The target was the general stress protein FMN-binding split barrel domain-containing protein from Phenylobacterium sp.

Target sequence: MTKASNNGEAVQKLLWGAIAERGAGMLSLTKSGLHAQPMLAIAERRCNRLWFVARRDSELAREIGDGGCCAFVYQDGDLMASISGALHLAEDRHRLARYWSAKVAAWAPEGPKDPRLTLLRMDCVDAEVWLAGFGLSKFVWEIAGPGGRPQPLLDLADRAHATLH

Starting nanobody (VHH), with residues numbered sequentially along each chain: QVQLVESGGGLAKPGGSLRLSCVATGTSSRLIILGWYRQAPGKDRELVAEILLRDRTNYADSVKGRFTISRDDAKNAVYLQMSDLKSEDTAVYYCNINIVQRRGGDYVVDEYWGQGTRVTVSS

Structure prediction before any mutation:
């Protein structure tokens, strides 16, 4: 029997898999007085991005400006996470059409061709992930490494226990 | 200390069935990802099936519809029901279990591997 620590791979698999299946959560801008908004996240794991369909005339979309620090707070059963990153308006009608699904339609009844809809792109930077149940198991995950590239969680776990949140 | 006890391998004919079992002993900690990998001679080890929290499952395309993974948390066990076996399924099958453990006031995920059980499918 061989033992190894793999905090990053296991935790990332749990988090991205859960979001891909049930992506509802609460999205906020760090320096805004606006309360966190319910949003459906569409996961793009390869690039560590979350995408959201939103109205361009919403207060959230107007407050983003040139981009803004944000958090996406997420829960699926015992799995809980706070993902931090940067949020941008991303006018991309081809991607909106490609991402359109029954799940998205339930959150955006205007339909995929309504010009009031746009995409928000969250470039994920870090996360804290908890597994509730028999106490709270906390995992810290640095998503963006040097140059904005993902890093293995084993490296991040060593750093994460020393990192301020 | 954690030990994985694998059983259920052996010889089968094409179209037959086998059930692999793996039990984790020496832990009361939470098992979060349990699965089976296989390695055929001359090939890389590949994921066959895994079961995650809330019973989410992933299967290799080559086994979808023929293999079923399940877990029994009361026994700390994971099972692979293999049906409609093919010669291509011949390999050593390894149990893989990920466990949340507490070390030094922190939580980590440790990965454990079984020693392997041989499955041979031949006429």
């Amino acid at each position: 029997m061989t033992k190894a620590s793999n905090n990053g791979e296991a935790v990332q698999k749990l988090l991205w898999g859960a979001i891909a299946e049930r992506g509802a959560g609460m999205l906020s801008l760090t320096k805004s007085g606006l309360h966190a908004q319910p949003m459906l996240a569409i996961a793009e794991r390869r690039c560590n991005r979350l995408w959201f369909v939103a109205r361009r005339d919403s207060e959230l979309a107007r407050e983003i400006g040139d981009g803004g620090c944000c958090a996406f707070v997420y829960q699926d059963g015992d799995l809980m996470a706070s993902i931090s990153g940067a949020l941008h308006l991303a006018e991309d009608r081809h991607r909106l059409a490609r991402y359109w699904s029954a799940k998205v339609a339930a959150w955006a009844p205007e339909g995929p061709k309504d010009p009031r809809l746009t995409l928000l792109r969250m470039d994920c930077v870090d996360a804290e992930v908890w597994l509730a149940g028999f106490g709270l198991s906390k995992f810290v995950w640095e998503i963006a490494g040097p140059g904005g590239r993902p890093q293995p969680l084993l490296d991040l776990a060593d750093r994460a226990h020393a990192t301020l949140h | 200390q954690v030990q994985l006890v694998e059983s259920g391998g052996g010889l089968a004919k094409p179209g037959g069935s086998l059930r692999l079992s793996c039990v984790a002993t020496g832990t009361s900690s939470r098992l979060i990802i349990l699965g089976w990998y296989r390695q055929a001679p001359g090939k890389d080890r590949e994921l066959v099936a895994e079961i995650l929290l809330r019973d989410r499952t992933n299967y290799a395309d080559s086994v979808k519809g023929r293999f079923t993974i399940s877990r029994d948390d009361a026994k700390n066990a994971v099972y692979l029901q293999m049906s409609d076996l093919k010669s291509e399924d011949t390999a050593v099958y390894y149990c893989n279990i990920n466990i949340v453990q507490r070390r030094g006031g922190d939580y980590v995920v440790d990965e454990y591997w079984g020693q392997g059980t041989r499955v041979t499918v031949s006429s």

All structures were computed, and each effect came from comparing predicted interfaces rather than from measurement.

The first candidate carried V108Q, and the binder's predicted hold on the target was neither tighter nor looser. Val108, in CDR3, only grazed the target's Ser5, Asn7 and Phe139, and glutamine did the same while also brushing Ala160. With so little contact, exchanging a hydrophobic side chain for a polar one probably mattered little. The starting sequence remained the working design.

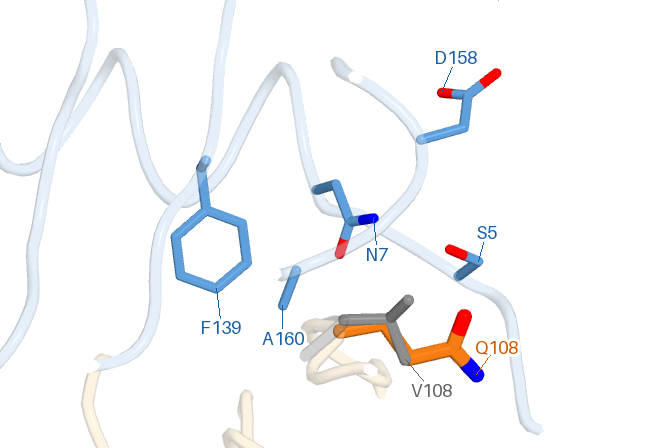
V108Q near the target's Ser5, Asn7 and Phe139, with the old side chain in gray, the new one in orange and target residues in blue. These views use one predicted model apiece and draw its polar contacts as dashes; the text counts only contacts that most of the models share.

Introduced into CDR2, E50N+R56K severely compromised the predicted affinity. The binder's Glu50 had formed a salt bridge with the target's Lys13, and its Arg56 had bridged to the target's Glu21 and Asp76. The mutant could not be placed reliably, so its contacts were unknown. Losing the negative charge at position 50 was a plausible cause, but the shorter reach of lysine could also have contributed.

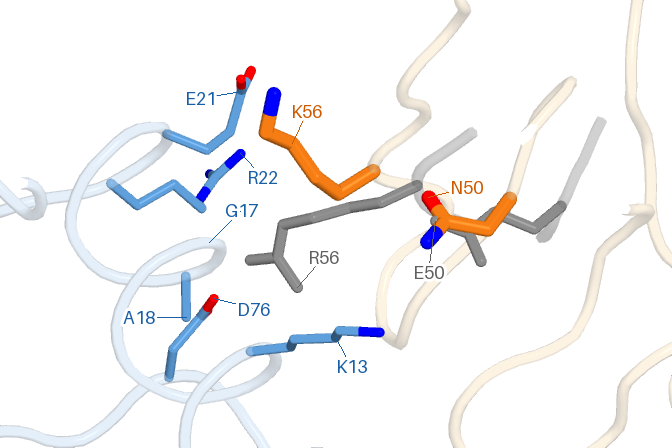
E50N+R56K with the target's Lys13, Glu21, Arg22 and Asp76.

Given D106S+E111Q in CDR3, the binder was expected to bind no differently. Serine gave up the hydrogen bond from Asp106 to the target's His161. Gln111 stopped packing against the target's Asn6 but kept the backbone hydrogen bond to Ala4, a kind of contact that can survive a change of side chain.

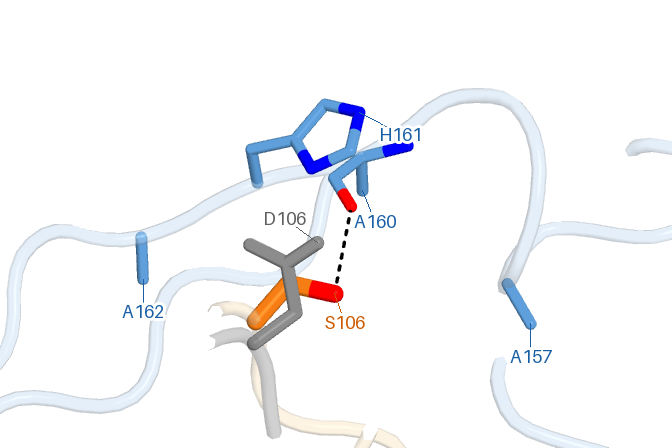
D106S with the target's Ala157, Ala160 and His161.

The next change was D106H, which left the modelled hold as it was. Histidine found no stable partner, whereas aspartate had both packed against and hydrogen-bonded to the target's His161. That interaction again looked dispensable.

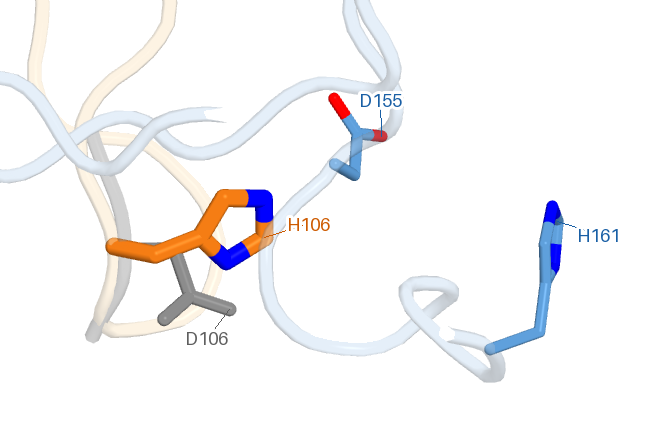
D106H with the target's Asp155 and His161.

With Y107T+Y112V in CDR3, the computed affinity was conserved. Tyr107 had rested on the target's Leu136 and Ser137, and Tyr112 on the target's Met1 and Lys3. Both smaller replacements made only glancing contact, suggesting that neither aromatic ring was essential.

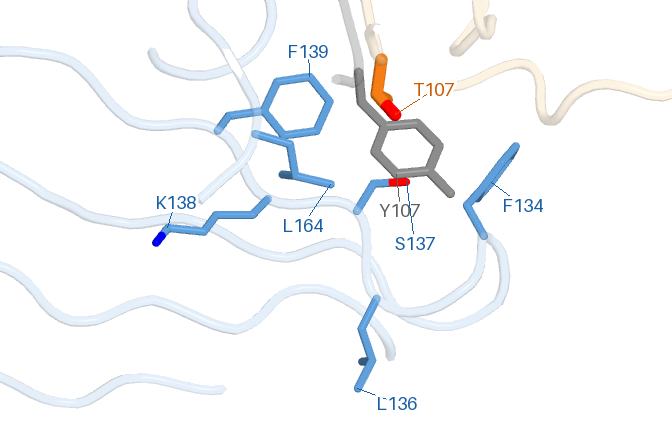
Y107T with the target's Leu136, Ser137 and Phe139.

A candidate given D106E+Y112L was predicted to bind much as before. Glu106 kept the negative charge but had no lasting contact, and Leu112 merely skimmed the target's Met1 and Thr2. Both binder positions had once more shed contacts without evident cost, and the working design stayed unchanged.

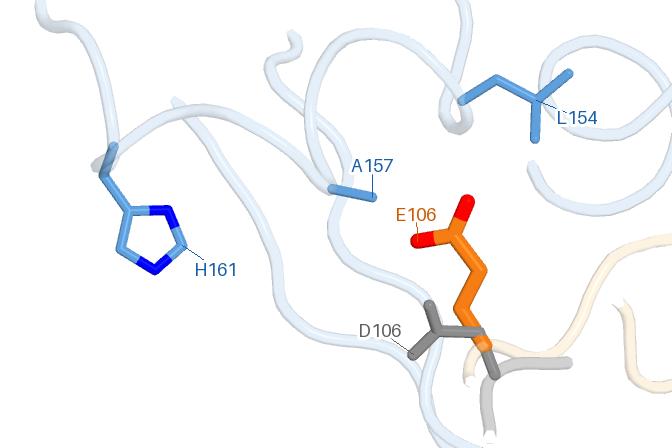
D106E with the target's Leu154, Ala157 and His161.

The mutation D106Y neither tightened nor loosened the predicted hold. Tyrosine lay against the target's His161 without the hydrogen bond that aspartate had made. Small, acidic and aromatic side chains had now fared alike, so this binder position seemed to contribute little.

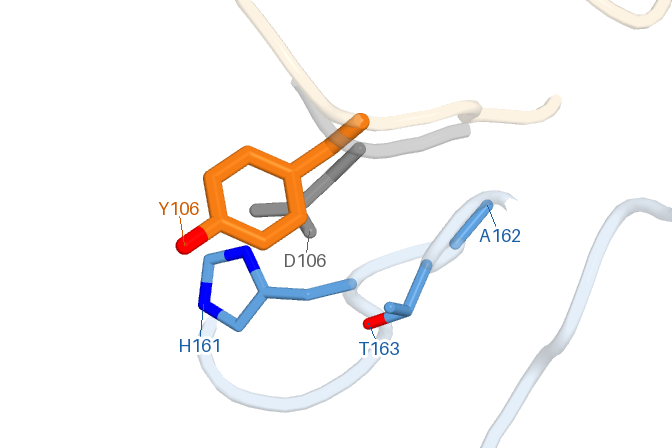
D106Y with the target's His161, Ala162 and Thr163.

Introducing R30T+E50L gave a computed affinity that was greatly reduced. Arg30 in CDR1 had made a salt bridge to the target's Asp78 and a hydrogen bond to the backbone of Ala132, while the binder's Glu50 had paired with the target's Lys13. No trustworthy arrangement of the new complex emerged. Both candidates lacking Glu50 had now fallen sharply, which cast suspicion on its loss, although neither had changed it alone.

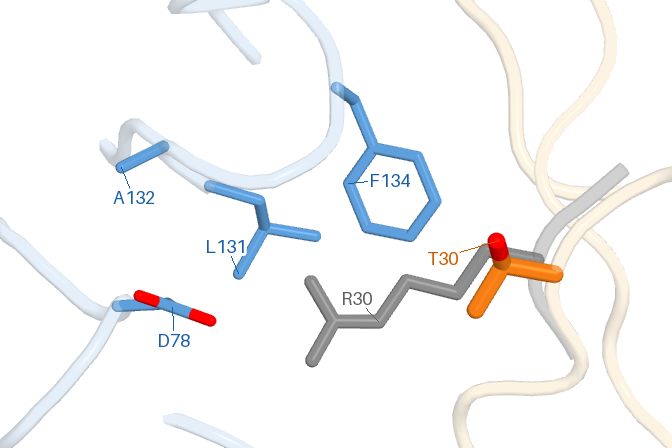
R30T with the target's Asp78, Leu131, Ala132 and Phe134.

Given Y107D+V109I in CDR3, the binder was predicted to bind better. Asp107 gave up the tyrosine's contact with the target's Leu136, but hydrogen-bonded to Ser137 and packed against Ser137 and Phe139. Ile109 preserved valine's backbone hydrogen bonds to the target's Asn6 and Asn7 and its packing with Ala10 and Phe139, and added packing with Asn7. The new hydrogen bond acceptor, the slightly larger hydrophobic side chain or both could have helped. This candidate became the working design.

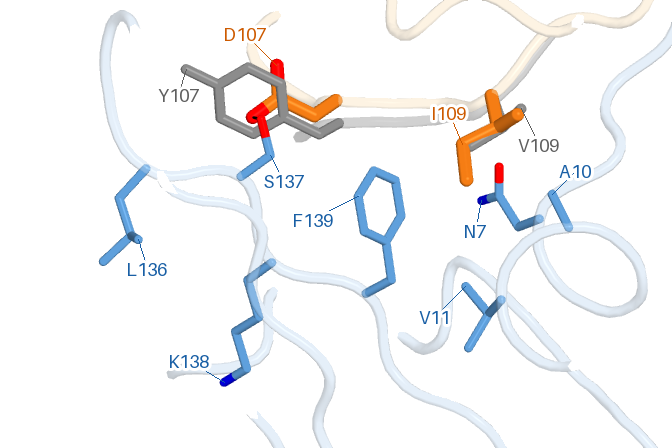
Y107D+V109I with the target's Asn7, Ala10, Ser137 and Phe139.

The change R30F+I32V, in CDR1, tightened the modelled hold. Phe30 traded arginine's salt bridge and hydrogen bond for packing along the target's Leu131, Ala132 and Gly133, a nonpolar stretch suited to a ring. Val32 sat against the target's Leu14, whereas isoleucine had leaned on Leu131. This comparison alone could not divide the credit, and both mutations were carried forward.

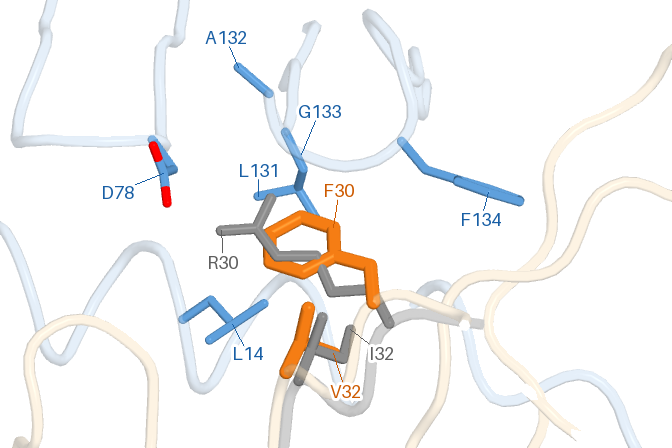
R30F+I32V with the target's Leu14, Asp78, Leu131, Ala132 and Gly133.

Introduced into this working design, L52I+Y112F compromised the predicted affinity. Ile52 in CDR2 touched the target's Lys13 and Leu14 just as leucine had, and the binder's residue 112 remained marginal. Elsewhere, the binder's Val32 lost its contact with Leu14, and its Arg54 shifted toward the target's Asp78. Isoleucine branches closer to the backbone and may have disturbed its neighbors, but the contacts gave no clear explanation. The pair was dropped.

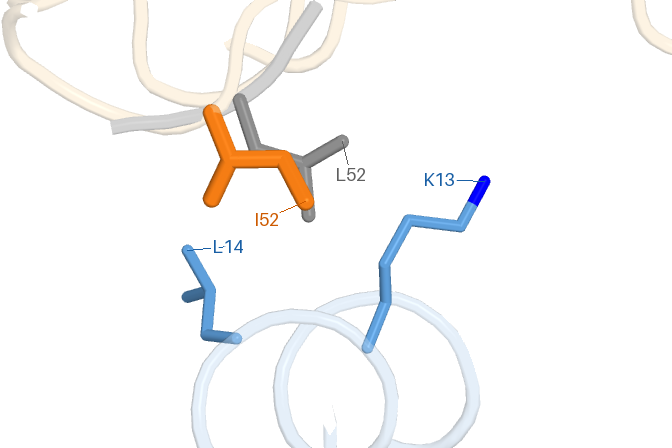
L52I with the target's Lys13 and Leu14.

With S29I+R102K, the binder was expected to bind neither better nor worse. Position 29 in CDR1 only brushed the target's Phe134 with either side chain, and position 102 in CDR3 had no persistent partner before or after. The binder's Arg54 swapped its salt bridge from the target's Asp76 to Asp78 with no apparent net effect.

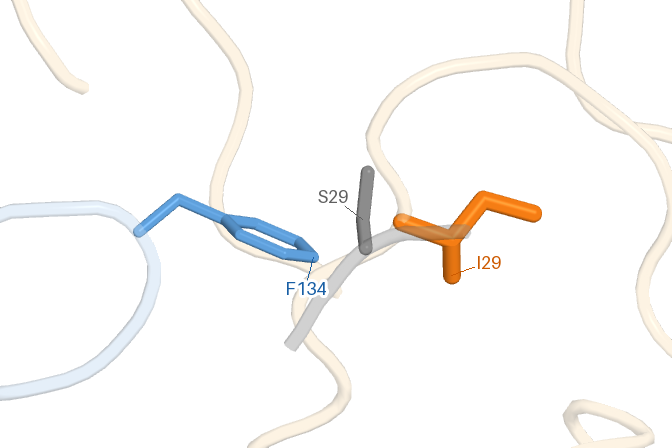
S29I with the target's Phe134.

The single mutation V32F made the predicted hold far looser. Val32 had packed against the target's Leu14, but phenylalanine went to Leu131 instead. The binder's Phe30 lost its packing with the target's Leu131 and Ala132, and its Glu50 no longer packed against Lys13. The ring was probably too bulky for this site and displaced the contacts around it, so valine stayed.

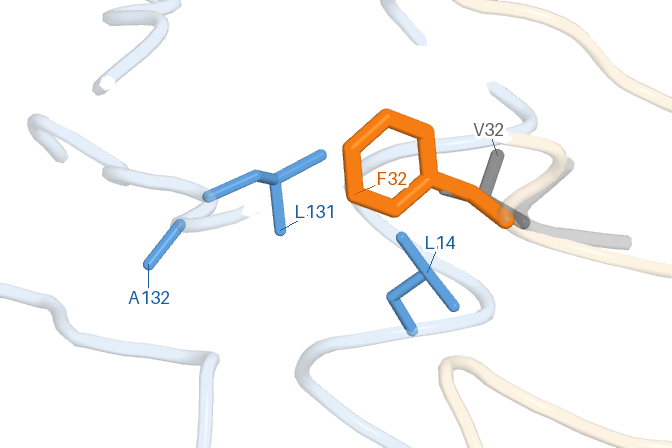
V32F with the target's Leu14, Leu131 and Ala132.

The reversion F30R gave a modelled affinity that was conserved. Arginine recovered its salt bridge to the target's Asp78 and its hydrogen bond to the Ala132 backbone, apparently a fair exchange for the ring's packing. Since Val32 was still present, this pointed to I32V as the likelier source of the earlier CDR1 gain. The working design kept Phe30.

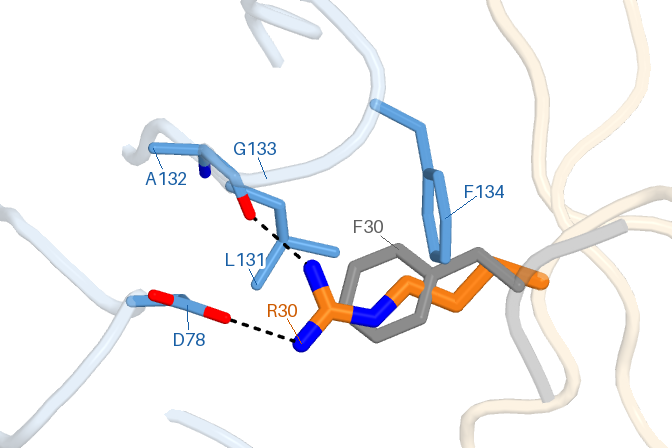
F30R with the target's Asp78, Leu131, Ala132 and Phe134.

Given F30Y+L52T, the binder was predicted to bind no differently. Tyr30 retained aromatic packing with the target's Leu131 and Gly133 and added a hydrogen bond to Asp78. The smaller Thr52 left the target's Lys13 but still reached Leu14. The mutations may each have been neutral or may have offset one another. Threonine also branches near the backbone, so branching alone seemed a poor explanation for the result with L52I+Y112F.

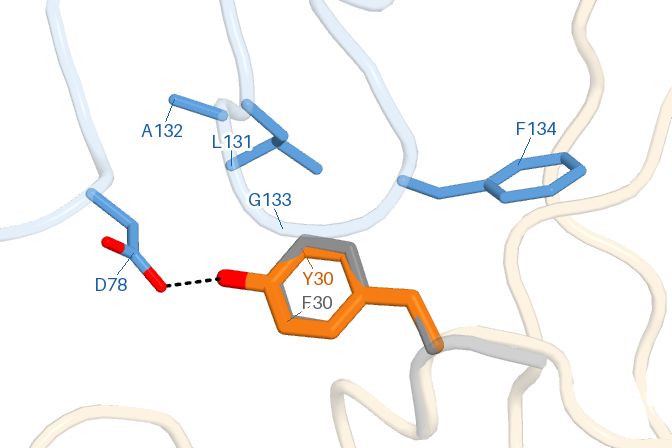
F30Y with the target's Asp78, Leu131, Gly133 and Phe134.

After the change L52F, the computed hold was neither tighter nor looser. Phenylalanine made only light contact with the target's Lys13 and Leu14, where leucine had packed against both. Close packing from this binder position therefore appeared optional, though the working design retained leucine.

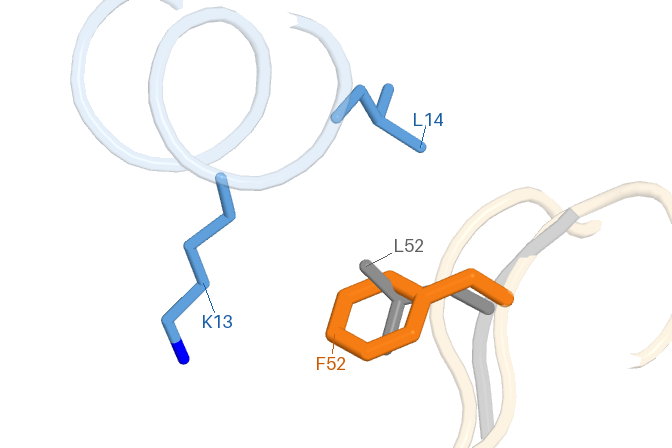
L52F with the target's Lys13 and Leu14.

Introduced into CDR3, V100A+R103Y sharply lowered the predicted affinity. Val100 had packed against the target's Phe139, which alanine scarcely reached. Tyr103 replaced a positive charge near the target's Lys3 with a hydrogen bond to it, a seemingly favorable exchange. Lost hydrophobic bulk at position 100 was thus a possible cause, but the mutations were not separated, and other candidates had lost the same Phe139 contact without harm. Neither mutation was kept.

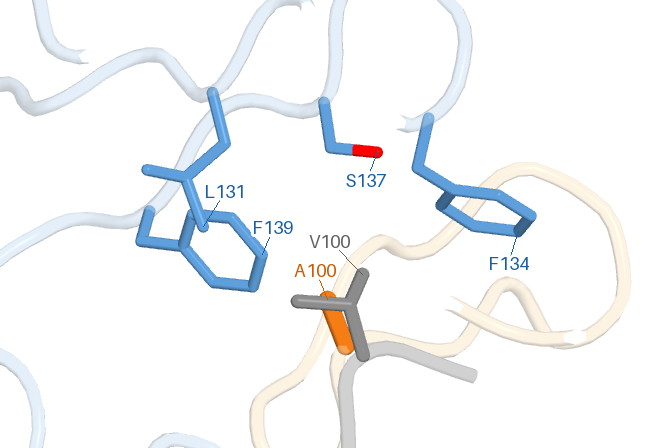
V100A with the target's Leu131, Phe134 and Phe139.

Given R56I in CDR2, the binder was expected to bind better. In the working design, Arg56 no longer made its original salt bridges and simply lay against the target's Gly17 and Glu21. Isoleucine kept those contacts and added Ala18, while the binder's Arg54 gained packing with the target's Arg22. A compact hydrophobic side chain probably suited the small residues on this helix face better than an unpaired charge did. The mutation was carried forward.

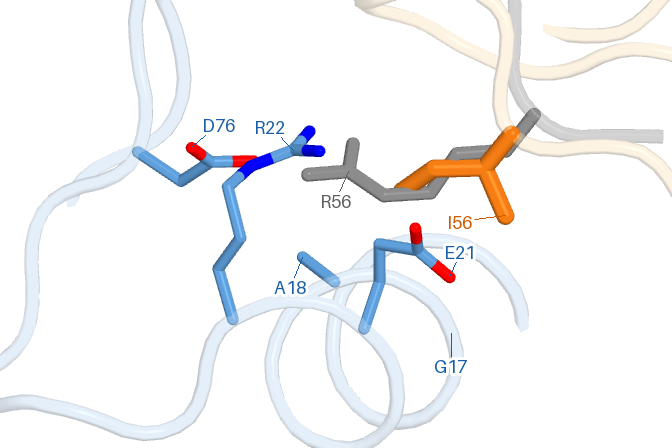
R56I with the target's Gly17, Ala18, Glu21 and Arg22.

The best design overall combined R30F+I32V+R56I+Y107D+V109I. It was predicted to bind far better than the starting nanobody, and its interface was modelled with confidence.

Final sequence: QVQLVESGGGLAKPGGSLRLSCVATGTSSFLVILGWYRQAPGKDRELVAEILLRDITNYADSVKGRFTISRDDAKNAVYLQMSDLKSEDTAVYYCNINIVQRRGGDDVIDEYWGQGTRVTVSS

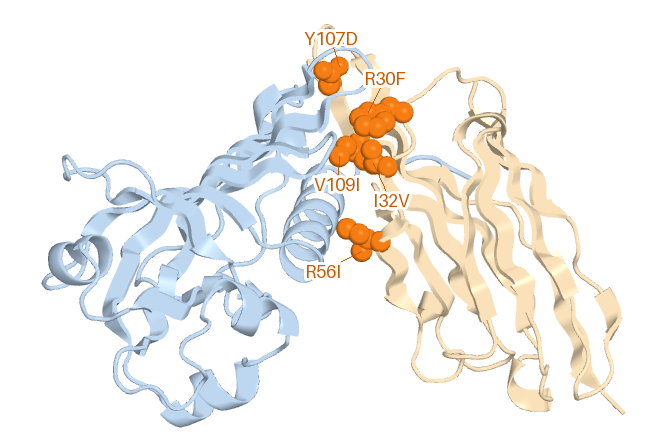
The whole final complex, with the target in pale blue, the binder in pale orange and side chains that differ from the start as orange spheres.

Taken together, the predictions favored a binder that covered the target's helix from Ala10 to Glu21 with modestly sized hydrophobic side chains: valine at position 32 against Leu14, and isoleucine at 56 against Gly17 and Ala18. The binder's Ile33 and Leu53 also packed on this helix but were never varied. An acidic residue at binder position 50, paired with the target's Lys13, appeared worth preserving, although that evidence came only from double mutations. Position 30 accepted either an aromatic ring along the target's Leu131 to Gly133 or an arginine reaching Asp78.

In CDR3, the predictions favored Asp107 and Ile109 as a pair, supplying a hydrogen bond to the target's Ser137 and hydrophobic contact with Ala10 and Phe139. Backbone hydrogen bonds from binder positions 109 and 111 held the target's N-terminal segment, while the mutations tried at 29, 102, 106, 108 and 112 offered no gain. The clearest thing to avoid was a bulky ring at position 32. The predictions also disfavored the pairs that removed Glu50, the combination V100A+R103Y and, less severely, L52I+Y112F.